Tuning a nanobody against a sigma-70 region 4 protein

The target is an RNA polymerase sigma-70 region 4 domain-containing protein from Varibaculum.

Target sequence: MNIEAQAIRDGKWWIAFFEIDGRQHGTQAKSLKRLEYMVKDAAALLTEKSPDSFNVTIRLKDSRLAGLVAGYSAASAAEAAASKELASASREAVSVMRGKNLSMEDIGTLLGITKGRVSQLAKA

Starting nanobody, numbered sequentially along its chain: EVQLVESGGGLVQPGRSLTLSCAASGFTISNLTVGWYRQAPGKQRELVAAIKGDSFYYADSVKGRFTISRDNAKNSIYLQMNSLRPEDTALYYCAARGSSSYRIYWGQGTQVTVSS

A model of the two together, with the target as the first chain:
Amino acid sequence: MNIEAQAIRDGKWWIAFFEIDGRQHGTQAKSLKRLEYMVKDAAALLTEKSPDSFNVTIRLKDSRLAGLVAGYSAASAAEAAASKELASASREAVSVMRGKNLSMEDIGTLLGITKGRVSQLAKA
Amino acid sequence: EVQLVESGGGLVQPGRSLTLSCAASGFTISNLTVGWYRQAPGKQRELVAAIKGDSFYYADSVKGRFTISRDNAKNSIYLQMNSLRPEDTALYYCAARGSSSYRIYWGQGTQVTVSS
């Protein structure tokens, strides 16, 4: 069972609102991770089911905070994709250049990386 | 043997306070989710409050009036009930969820009656 809990910051507390069987409930905790755990355990107590029966997603109600998190996540994903593409391109370039009898030193000069890094890529 | 034993129920006037206690034996409550339920005559049992570590649940009907707490040294939980109302009249149960079995262990209940 999936629970989406809306989270609000209130002083030093996080407050979460969630729904079980059409009724709204609230929890509080000092951190978002503890808030997630408390929503899960409260849902288990409210339904008298196993805590493992629930998957909890915390959503920030503050749209500015939610937007900042989404923006960071998108930028992080773009960086990860670029890094993966660079690693693939680097391995291919070294492989081809070694096949044309270029030295590790000259490959490093062409790619703008150290001779040691070229050697590392050639072993992959 | 796992046991939960409630105490502190009684007859009180509206607007007064009462503290319920629940002593656990046969297991340690410090890492568990523990709480209080209540059942009024003719009604279904409802969760009133729960505590896990520093995290809390309170039913809307008691929020701001009731406070759950835990004393790990005494292996006990408490329910401080302030500004009591006639609709708080119920049999109050202590409960704990087992970490490995996921079963809820129940106390026998203590009666709270709020009446003039």

Nothing here is measured in a lab: the structures are computed, and each effect is judged from a prediction of how well the two chains meet.

What does threonine do in place of the binder's Phe56? This CDR2 residue rests against the target's Trp13 and Gln28, sharing a backbone hydrogen bond with the latter.

Result: Predicted binding is weaker, so the starting sequence remains the working design. The variant has no reliable placement on the target, perhaps because threonine cannot cover Trp13 as a ring does.

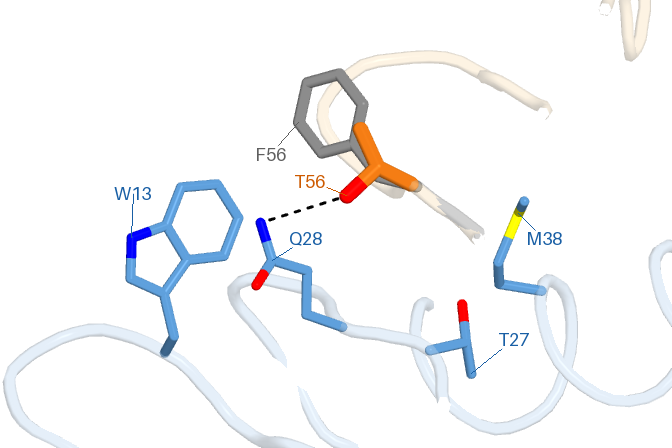
Threonine (orange) in place of Phe56 (gray), with target residues including Trp13 and Gln28 in blue. These views use one predicted model apiece and draw its polar contacts as dashes; only those that persist from model to model count as bonds in the text.

What about leucine in place of Arg97, in the binder's CDR3? The arginine hydrogen-bonds to the target's backbone at Ala44 and Lys49 and lies against Ala44 and Pro51.

Result: The swap is predicted to strengthen binding and joins the working design. Leu97 sits against the target's Asp41, while the binder's Asp54 loses its salt bridge to the target's Arg34. A compact nonpolar side chain may fit beside this helix well enough to outweigh the lost polar contacts.

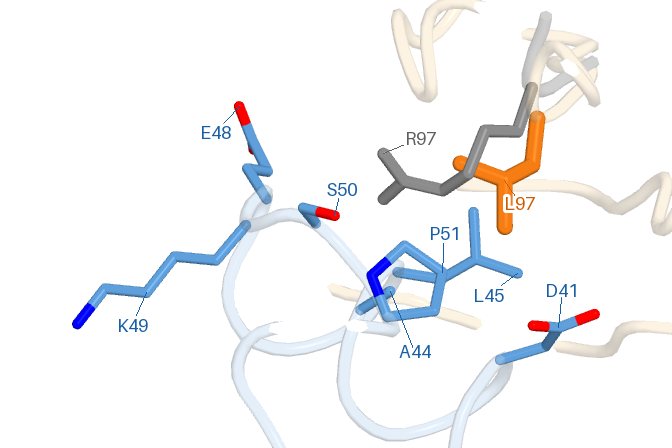
Leucine in place of Arg97, near the target's Asp41, Ala44 and Lys49.

How does phenylalanine fare in place of Tyr102? This CDR3 tyrosine meets the target's Ser50, Pro51 and Asp52.

Result: Predicted binding is much weaker, and Tyr102 stays. Only a hydroxyl is removed, which suggests that polarity matters here, but there is no dependable complex to show why.

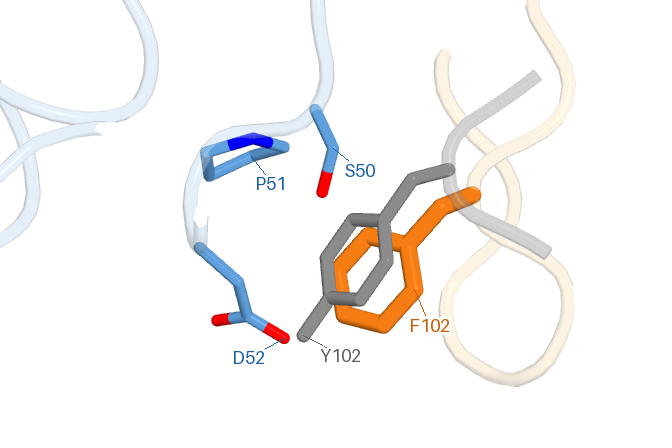
Phenylalanine in place of Tyr102, overlaid on the earlier pose beside the target's Ser50, Pro51 and Asp52.

What happens with aspartate in place of Ser55? This small CDR2 residue nestles against the target's Ala29 and Met38.

Result: The swap is predicted to weaken binding and is dropped. Asp55 keeps both contacts and adds a salt bridge to the target's Arg34 and a hydrogen bond to its Lys30 backbone. Those gains do not explain the outcome, though stripping water from a charged group may cost more than they repay.

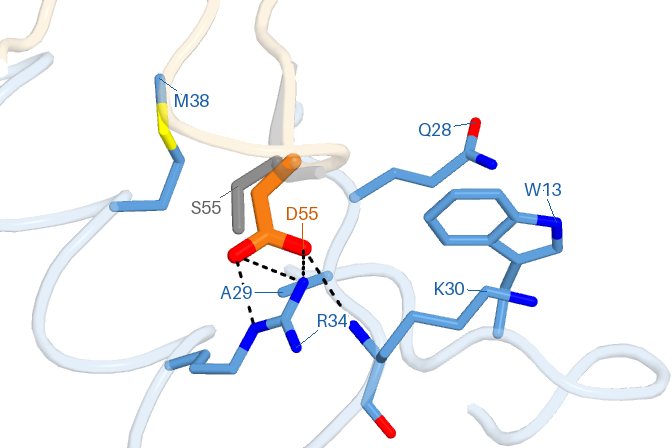
Aspartate in place of Ser55, among the target's Ala29, Lys30, Arg34 and Met38.

What does tryptophan do in place of Tyr57? This CDR2 tyrosine hydrogen-bonds to the target's His25 and also touches its Thr27, Ala42 and Leu46.

Result: Predicted binding weakens sharply, so tyrosine stays. No convincing arrangement emerges. Tryptophan lacks the hydroxyl and may be too broad for this spot between strand and helix.

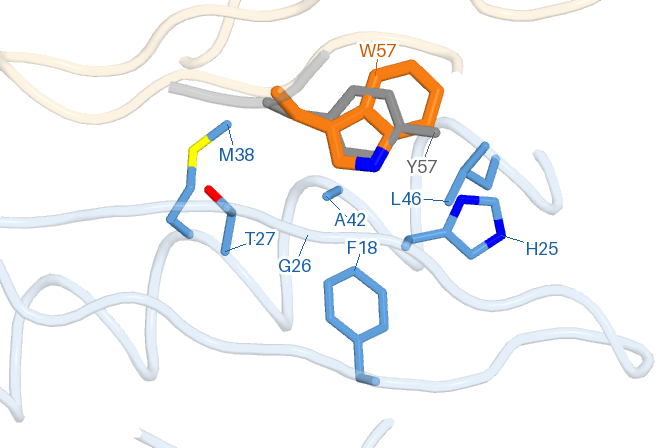
Tryptophan in place of Tyr57, near the target's His25, Thr27, Ala42 and Leu46.

And tryptophan in place of Lys52, the CDR2 residue that forms a salt bridge with the target's Asp41?

Result: This is predicted to weaken binding greatly, and lysine is retained. The binder's position becomes uncertain, plausibly because a bulky neutral ring cannot pair with the acid.

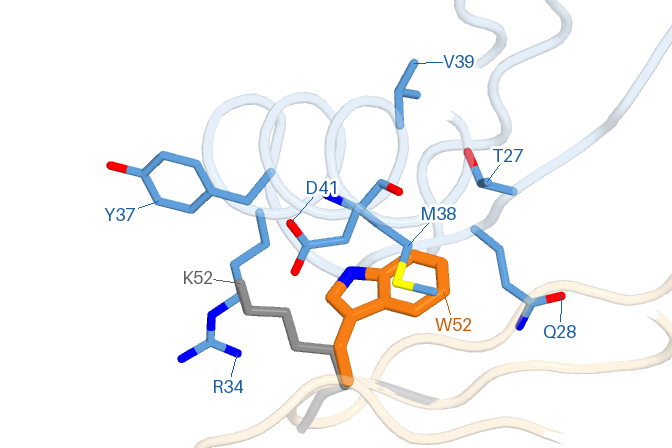
Tryptophan in place of Lys52, overlaid on the earlier pose near the target's Met38 and Asp41.

How does tyrosine fare in place of Ser55, next to the target's Ala29 and Met38?

Result: Serine stays, as predicted binding is far weaker with tyrosine. The new contacts cannot be read reliably, but the ring probably needs more room than the site offers.

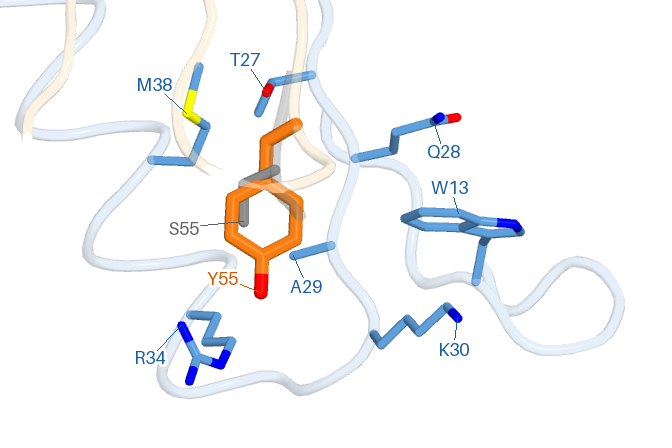
Tyrosine in place of Ser55, near the target's Ala29, Arg34 and Met38.

What follows from tyrosine in place of Leu97, which leans on the target's Asp41?

Result: Predicted binding is much weaker, and leucine holds its place. There is no trustworthy fit to inspect. Tyrosine, like arginine, is longer and more polar than leucine, which may suit this helix surface poorly.

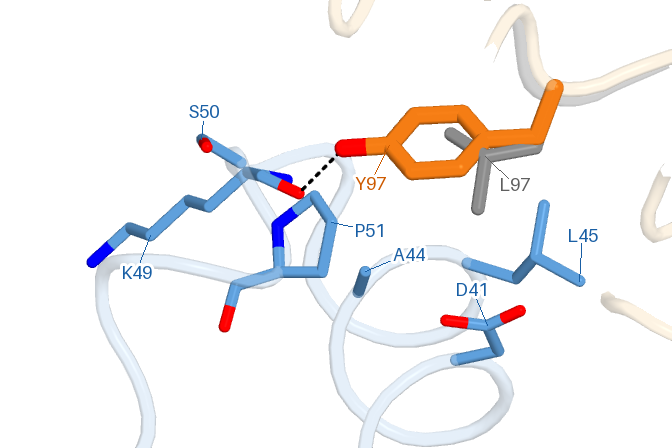
Tyrosine in place of Leu97, beside the target's Asp41, Ala44 and Leu45.

What about phenylalanine in place of Ile51, a CDR2 residue that only grazes the target's Met38?

Result: The swap is predicted to weaken binding severely and is set aside. Phe51 makes the same faint contact, so the interface offers no explanation. The larger side chain might disturb the shape of CDR2 itself.

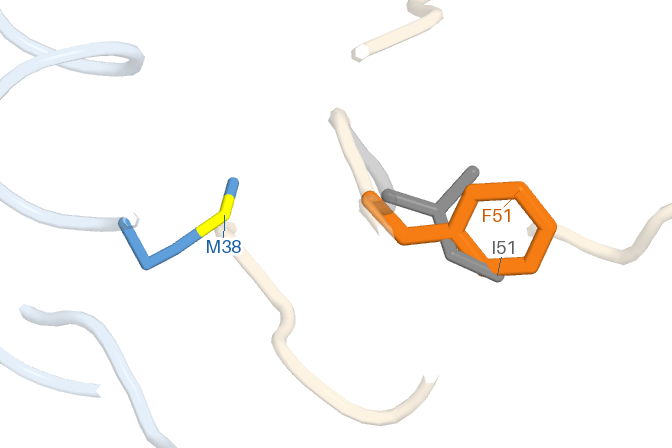
Phenylalanine in place of Ile51, with the target's Met38.

What does alanine do in place of Leu97, against the target's Asp41?

Result: Predicted binding is far weaker, with no settled placement, and Leu97 remains. Alanine may be too short to reach the helix. Together with arginine and tyrosine, it points to a preference for a medium-sized nonpolar side chain.

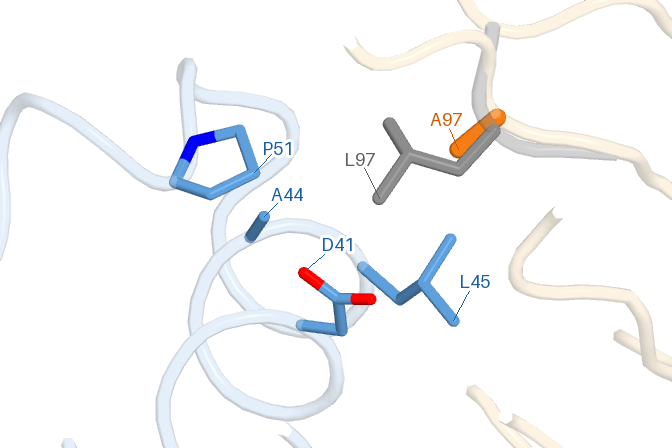
Alanine in place of Leu97, overlaid on the earlier pose by the target's Asp41 and Ala44.

What happens with proline in place of Tyr58, a CDR2 residue in light contact with the target's Gly26?

Result: This step is predicted to weaken binding greatly, leaving the working design unchanged. The modelled complex is unreliable. Proline restricts the backbone and has no amide hydrogen, so it may distort the stretch running alongside the target's strand.

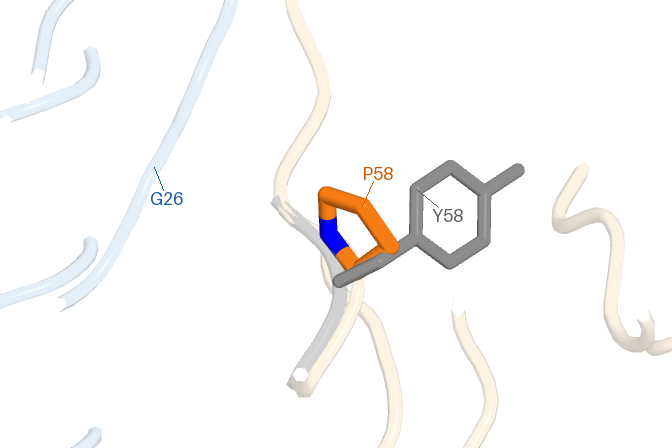
Proline in place of Tyr58, with the target's Gly26.

How does threonine fare in place of Ser55, where serine meets the target's Ala29 and Met38?

Result: Predicted binding is much weaker, so serine is kept. One extra methyl group leaves the binder without a clear position, suggesting a very snug site.

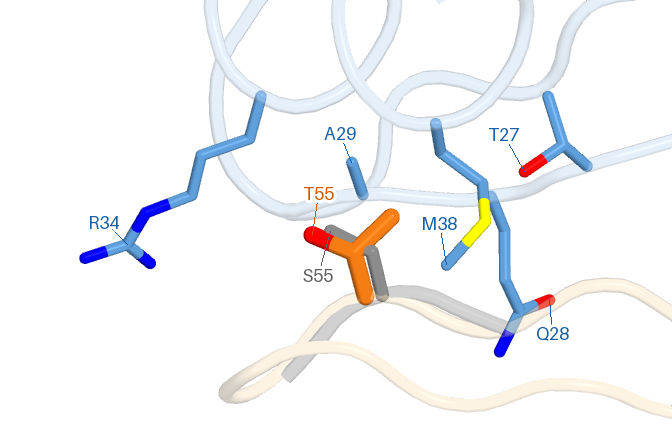
Threonine in place of Ser55, near the target's Gln28, Ala29 and Met38.

And valine in place of Ser55, facing those same target residues?

Result: Valine is also predicted to weaken binding sharply, gives no credible complex, and is discarded. Like threonine, it branches close to the backbone. Since threonine fares badly even with a hydroxyl, shape is the likelier shared problem.

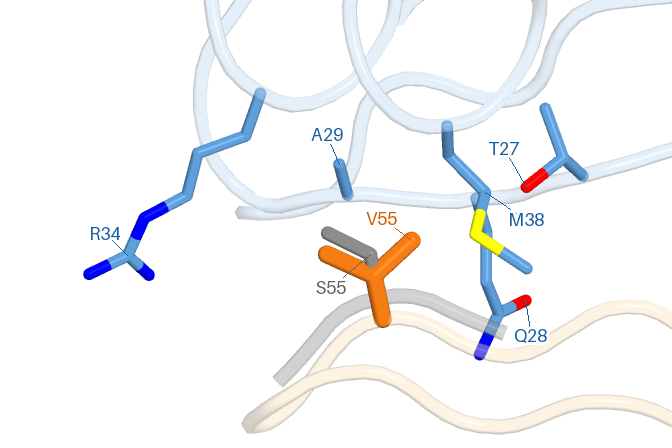
Valine in place of Ser55, near the target's Thr27, Ala29 and Met38.

What comes of proline in place of Ile51 together with lysine in place of Asp54? Both lie in CDR2, where Ile51 brushes the target's Met38 and Asp54 skims its Trp13, Gln28, Lys30 and Arg34.

Result: Predicted binding is far weaker, the arrangement is uncertain, and neither swap is kept. Proline could bend CDR2, and lysine could be repelled by the target's Lys30 and Arg34, but their effects cannot be separated.

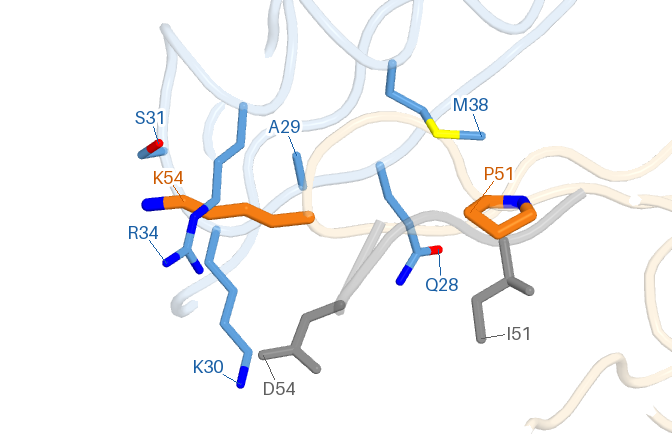
Proline in place of Ile51 and lysine in place of Asp54, overlaid on the earlier pose near the target's Lys30, Arg34 and Met38.

What does glutamate do in place of Tyr57, whose ring spans the target's His25, Thr27, Ala42 and Leu46?

Result: The swap is predicted to weaken binding heavily, and Tyr57 stays. No dependable contacts emerge. A flexible, charged side chain is probably a poor substitute for a ring on this partly hydrophobic patch.

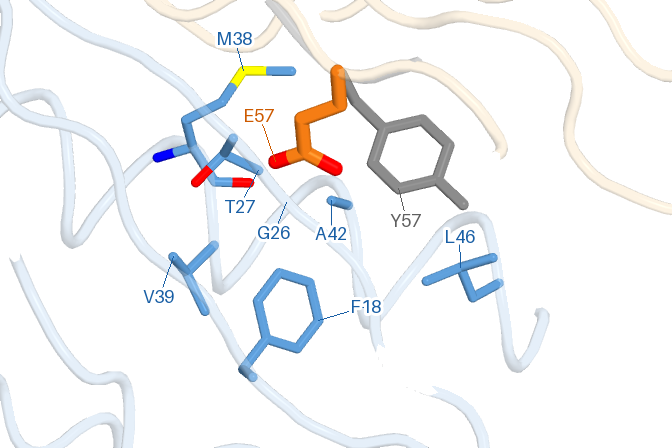
Glutamate in place of Tyr57, overlaid on the earlier pose by the target's Thr27, Ala42 and Leu46.

What about valine in place of Ile51 with arginine in place of Leu97? The isoleucine just reaches the target's Met38, and the leucine rests on its Asp41.

Result: Predicted binding is much weaker, with no clear placement, and both swaps are dropped. Restoring arginine undoes an earlier gain and probably contributes, though valine's share is unknown.

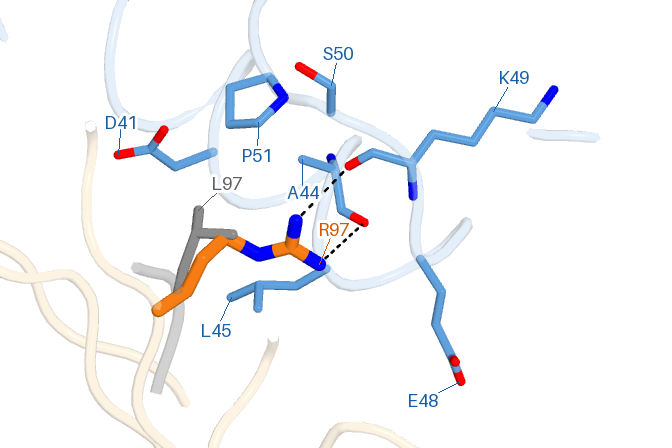
Arginine in place of Leu97, near the target's Asp41, Ala44 and Glu48.

What comes of tryptophan in place of Tyr58 together with serine in place of Tyr102? Tyr58 only brushes the target's Gly26, while Tyr102 lies against its Ser50, Pro51 and Asp52.

Result: Predicted binding is stronger, and both swaps enter the working design. Trp58 lies against the target's Phe17 and Gly26 and forms a backbone hydrogen bond with Gly26. Ser102 keeps only the contact with the target's Ser50, and Leu97 now also reaches its Ala44. Closer pairing with the target's strand is a plausible cause, but neither swap is tested alone.

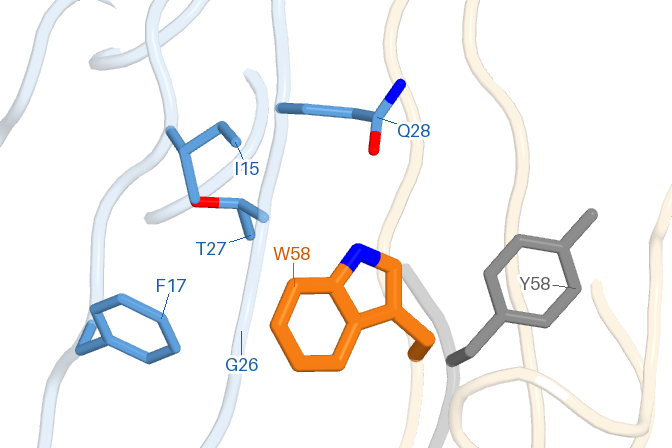
Tryptophan in place of Tyr58, near the target's Ile15, Phe17 and Gly26.

What happens with arginine in place of Tyr57 and threonine in place of Ser102? Tyr57 still meets the target's His25, Thr27, Ala42 and Leu46, and Ser102 touches its Ser50.

Result: The pair is predicted to weaken binding greatly, yields no reliable complex, and is not adopted. Earlier swaps make the loss of Tyr57 the natural suspect, although threonine may also contribute.

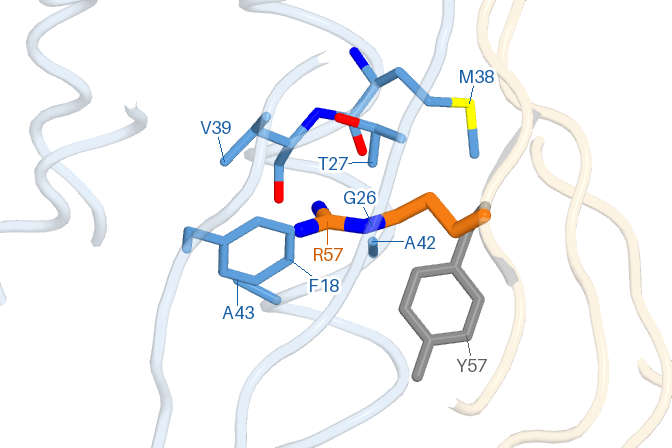
Arginine in place of Tyr57, overlaid on the earlier pose near the target's Phe18, Thr27 and Ala42.

How does aspartate fare in place of Trp58, which covers the target's Phe17 and pairs with its Gly26 backbone?

Result: Predicted binding is weaker, so Trp58 remains. Asp58 keeps only a faint contact with Gly26, and Leu97 loses the target's Ala44, although the binder's Asp54 regains its salt bridge to the target's Arg34. A large ring here probably helps hold the two backbones together.

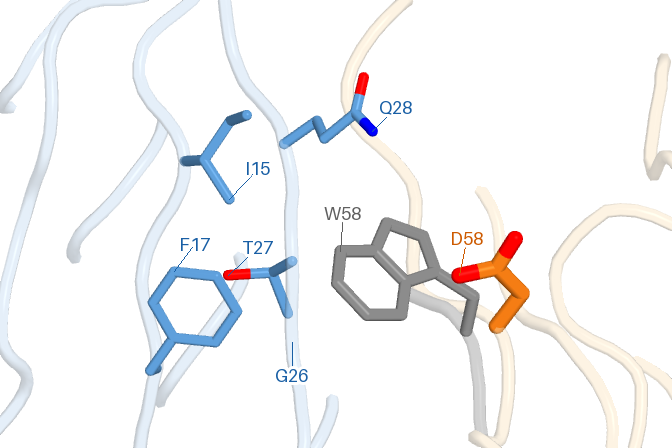
Aspartate in place of Trp58, beside the target's Phe17 and Gly26.

The best design carries tryptophan in place of Tyr58, leucine in place of Arg97 and serine in place of Tyr102. Its predicted binding is much stronger than that of the start, and its interface is modelled with moderate confidence.

Final sequence: EVQLVESGGGLVQPGRSLTLSCAASGFTISNLTVGWYRQAPGKQRELVAAIKGDSFYWADSVKGRFTISRDNAKNSIYLQMNSLRPEDTALYYCAALGSSSSRIYWGQGTQVTVSS

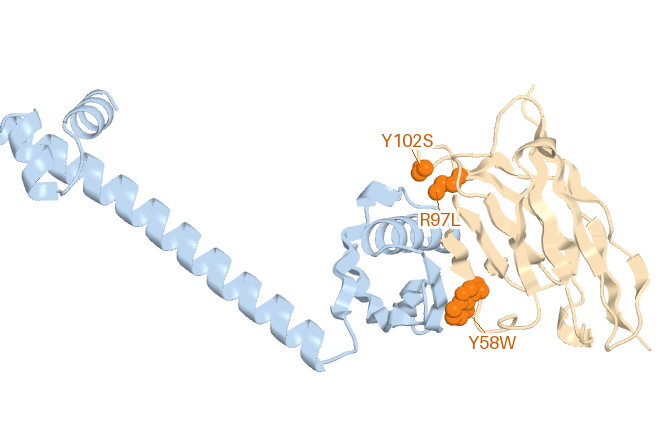
The whole final complex, with the target pale blue, the binder pale orange and the changed side chains as orange spheres.

The predictions favor a binder that lays aromatic CDR2 residues along the target's strand from His25 to Gln28. Phe56 covers the target's Trp13 and Trp58 its Phe17, each adding a backbone hydrogen bond to the strand. Between them, tyrosine is preferred at position 57, where it bonds to the target's His25 and reaches the neighboring helix. Binder position 55 does best with a small serine, position 52 with a lysine facing the target's Asp41, and position 51 with isoleucine, despite its scant contact.

In CDR3, the predictions favor a medium-sized nonpolar leucine at 97. Position 102 accepts tyrosine, or serine alongside Trp58, so a hydroxyl may help there. The binder's Thr33, Tyr37, Arg45, Leu47 and Ile104 complete the interface around the target's Asp41, Leu45, Leu46 and Glu48, though no step tests them.

The swaps to avoid, on these predictions, add bulk or branching at binder position 55, put proline into CDR2, or remove its aromatic rings. A salt bridge to the target's Arg34 is not enough reason to keep a swap, since both variants that gain one have weaker predicted binding.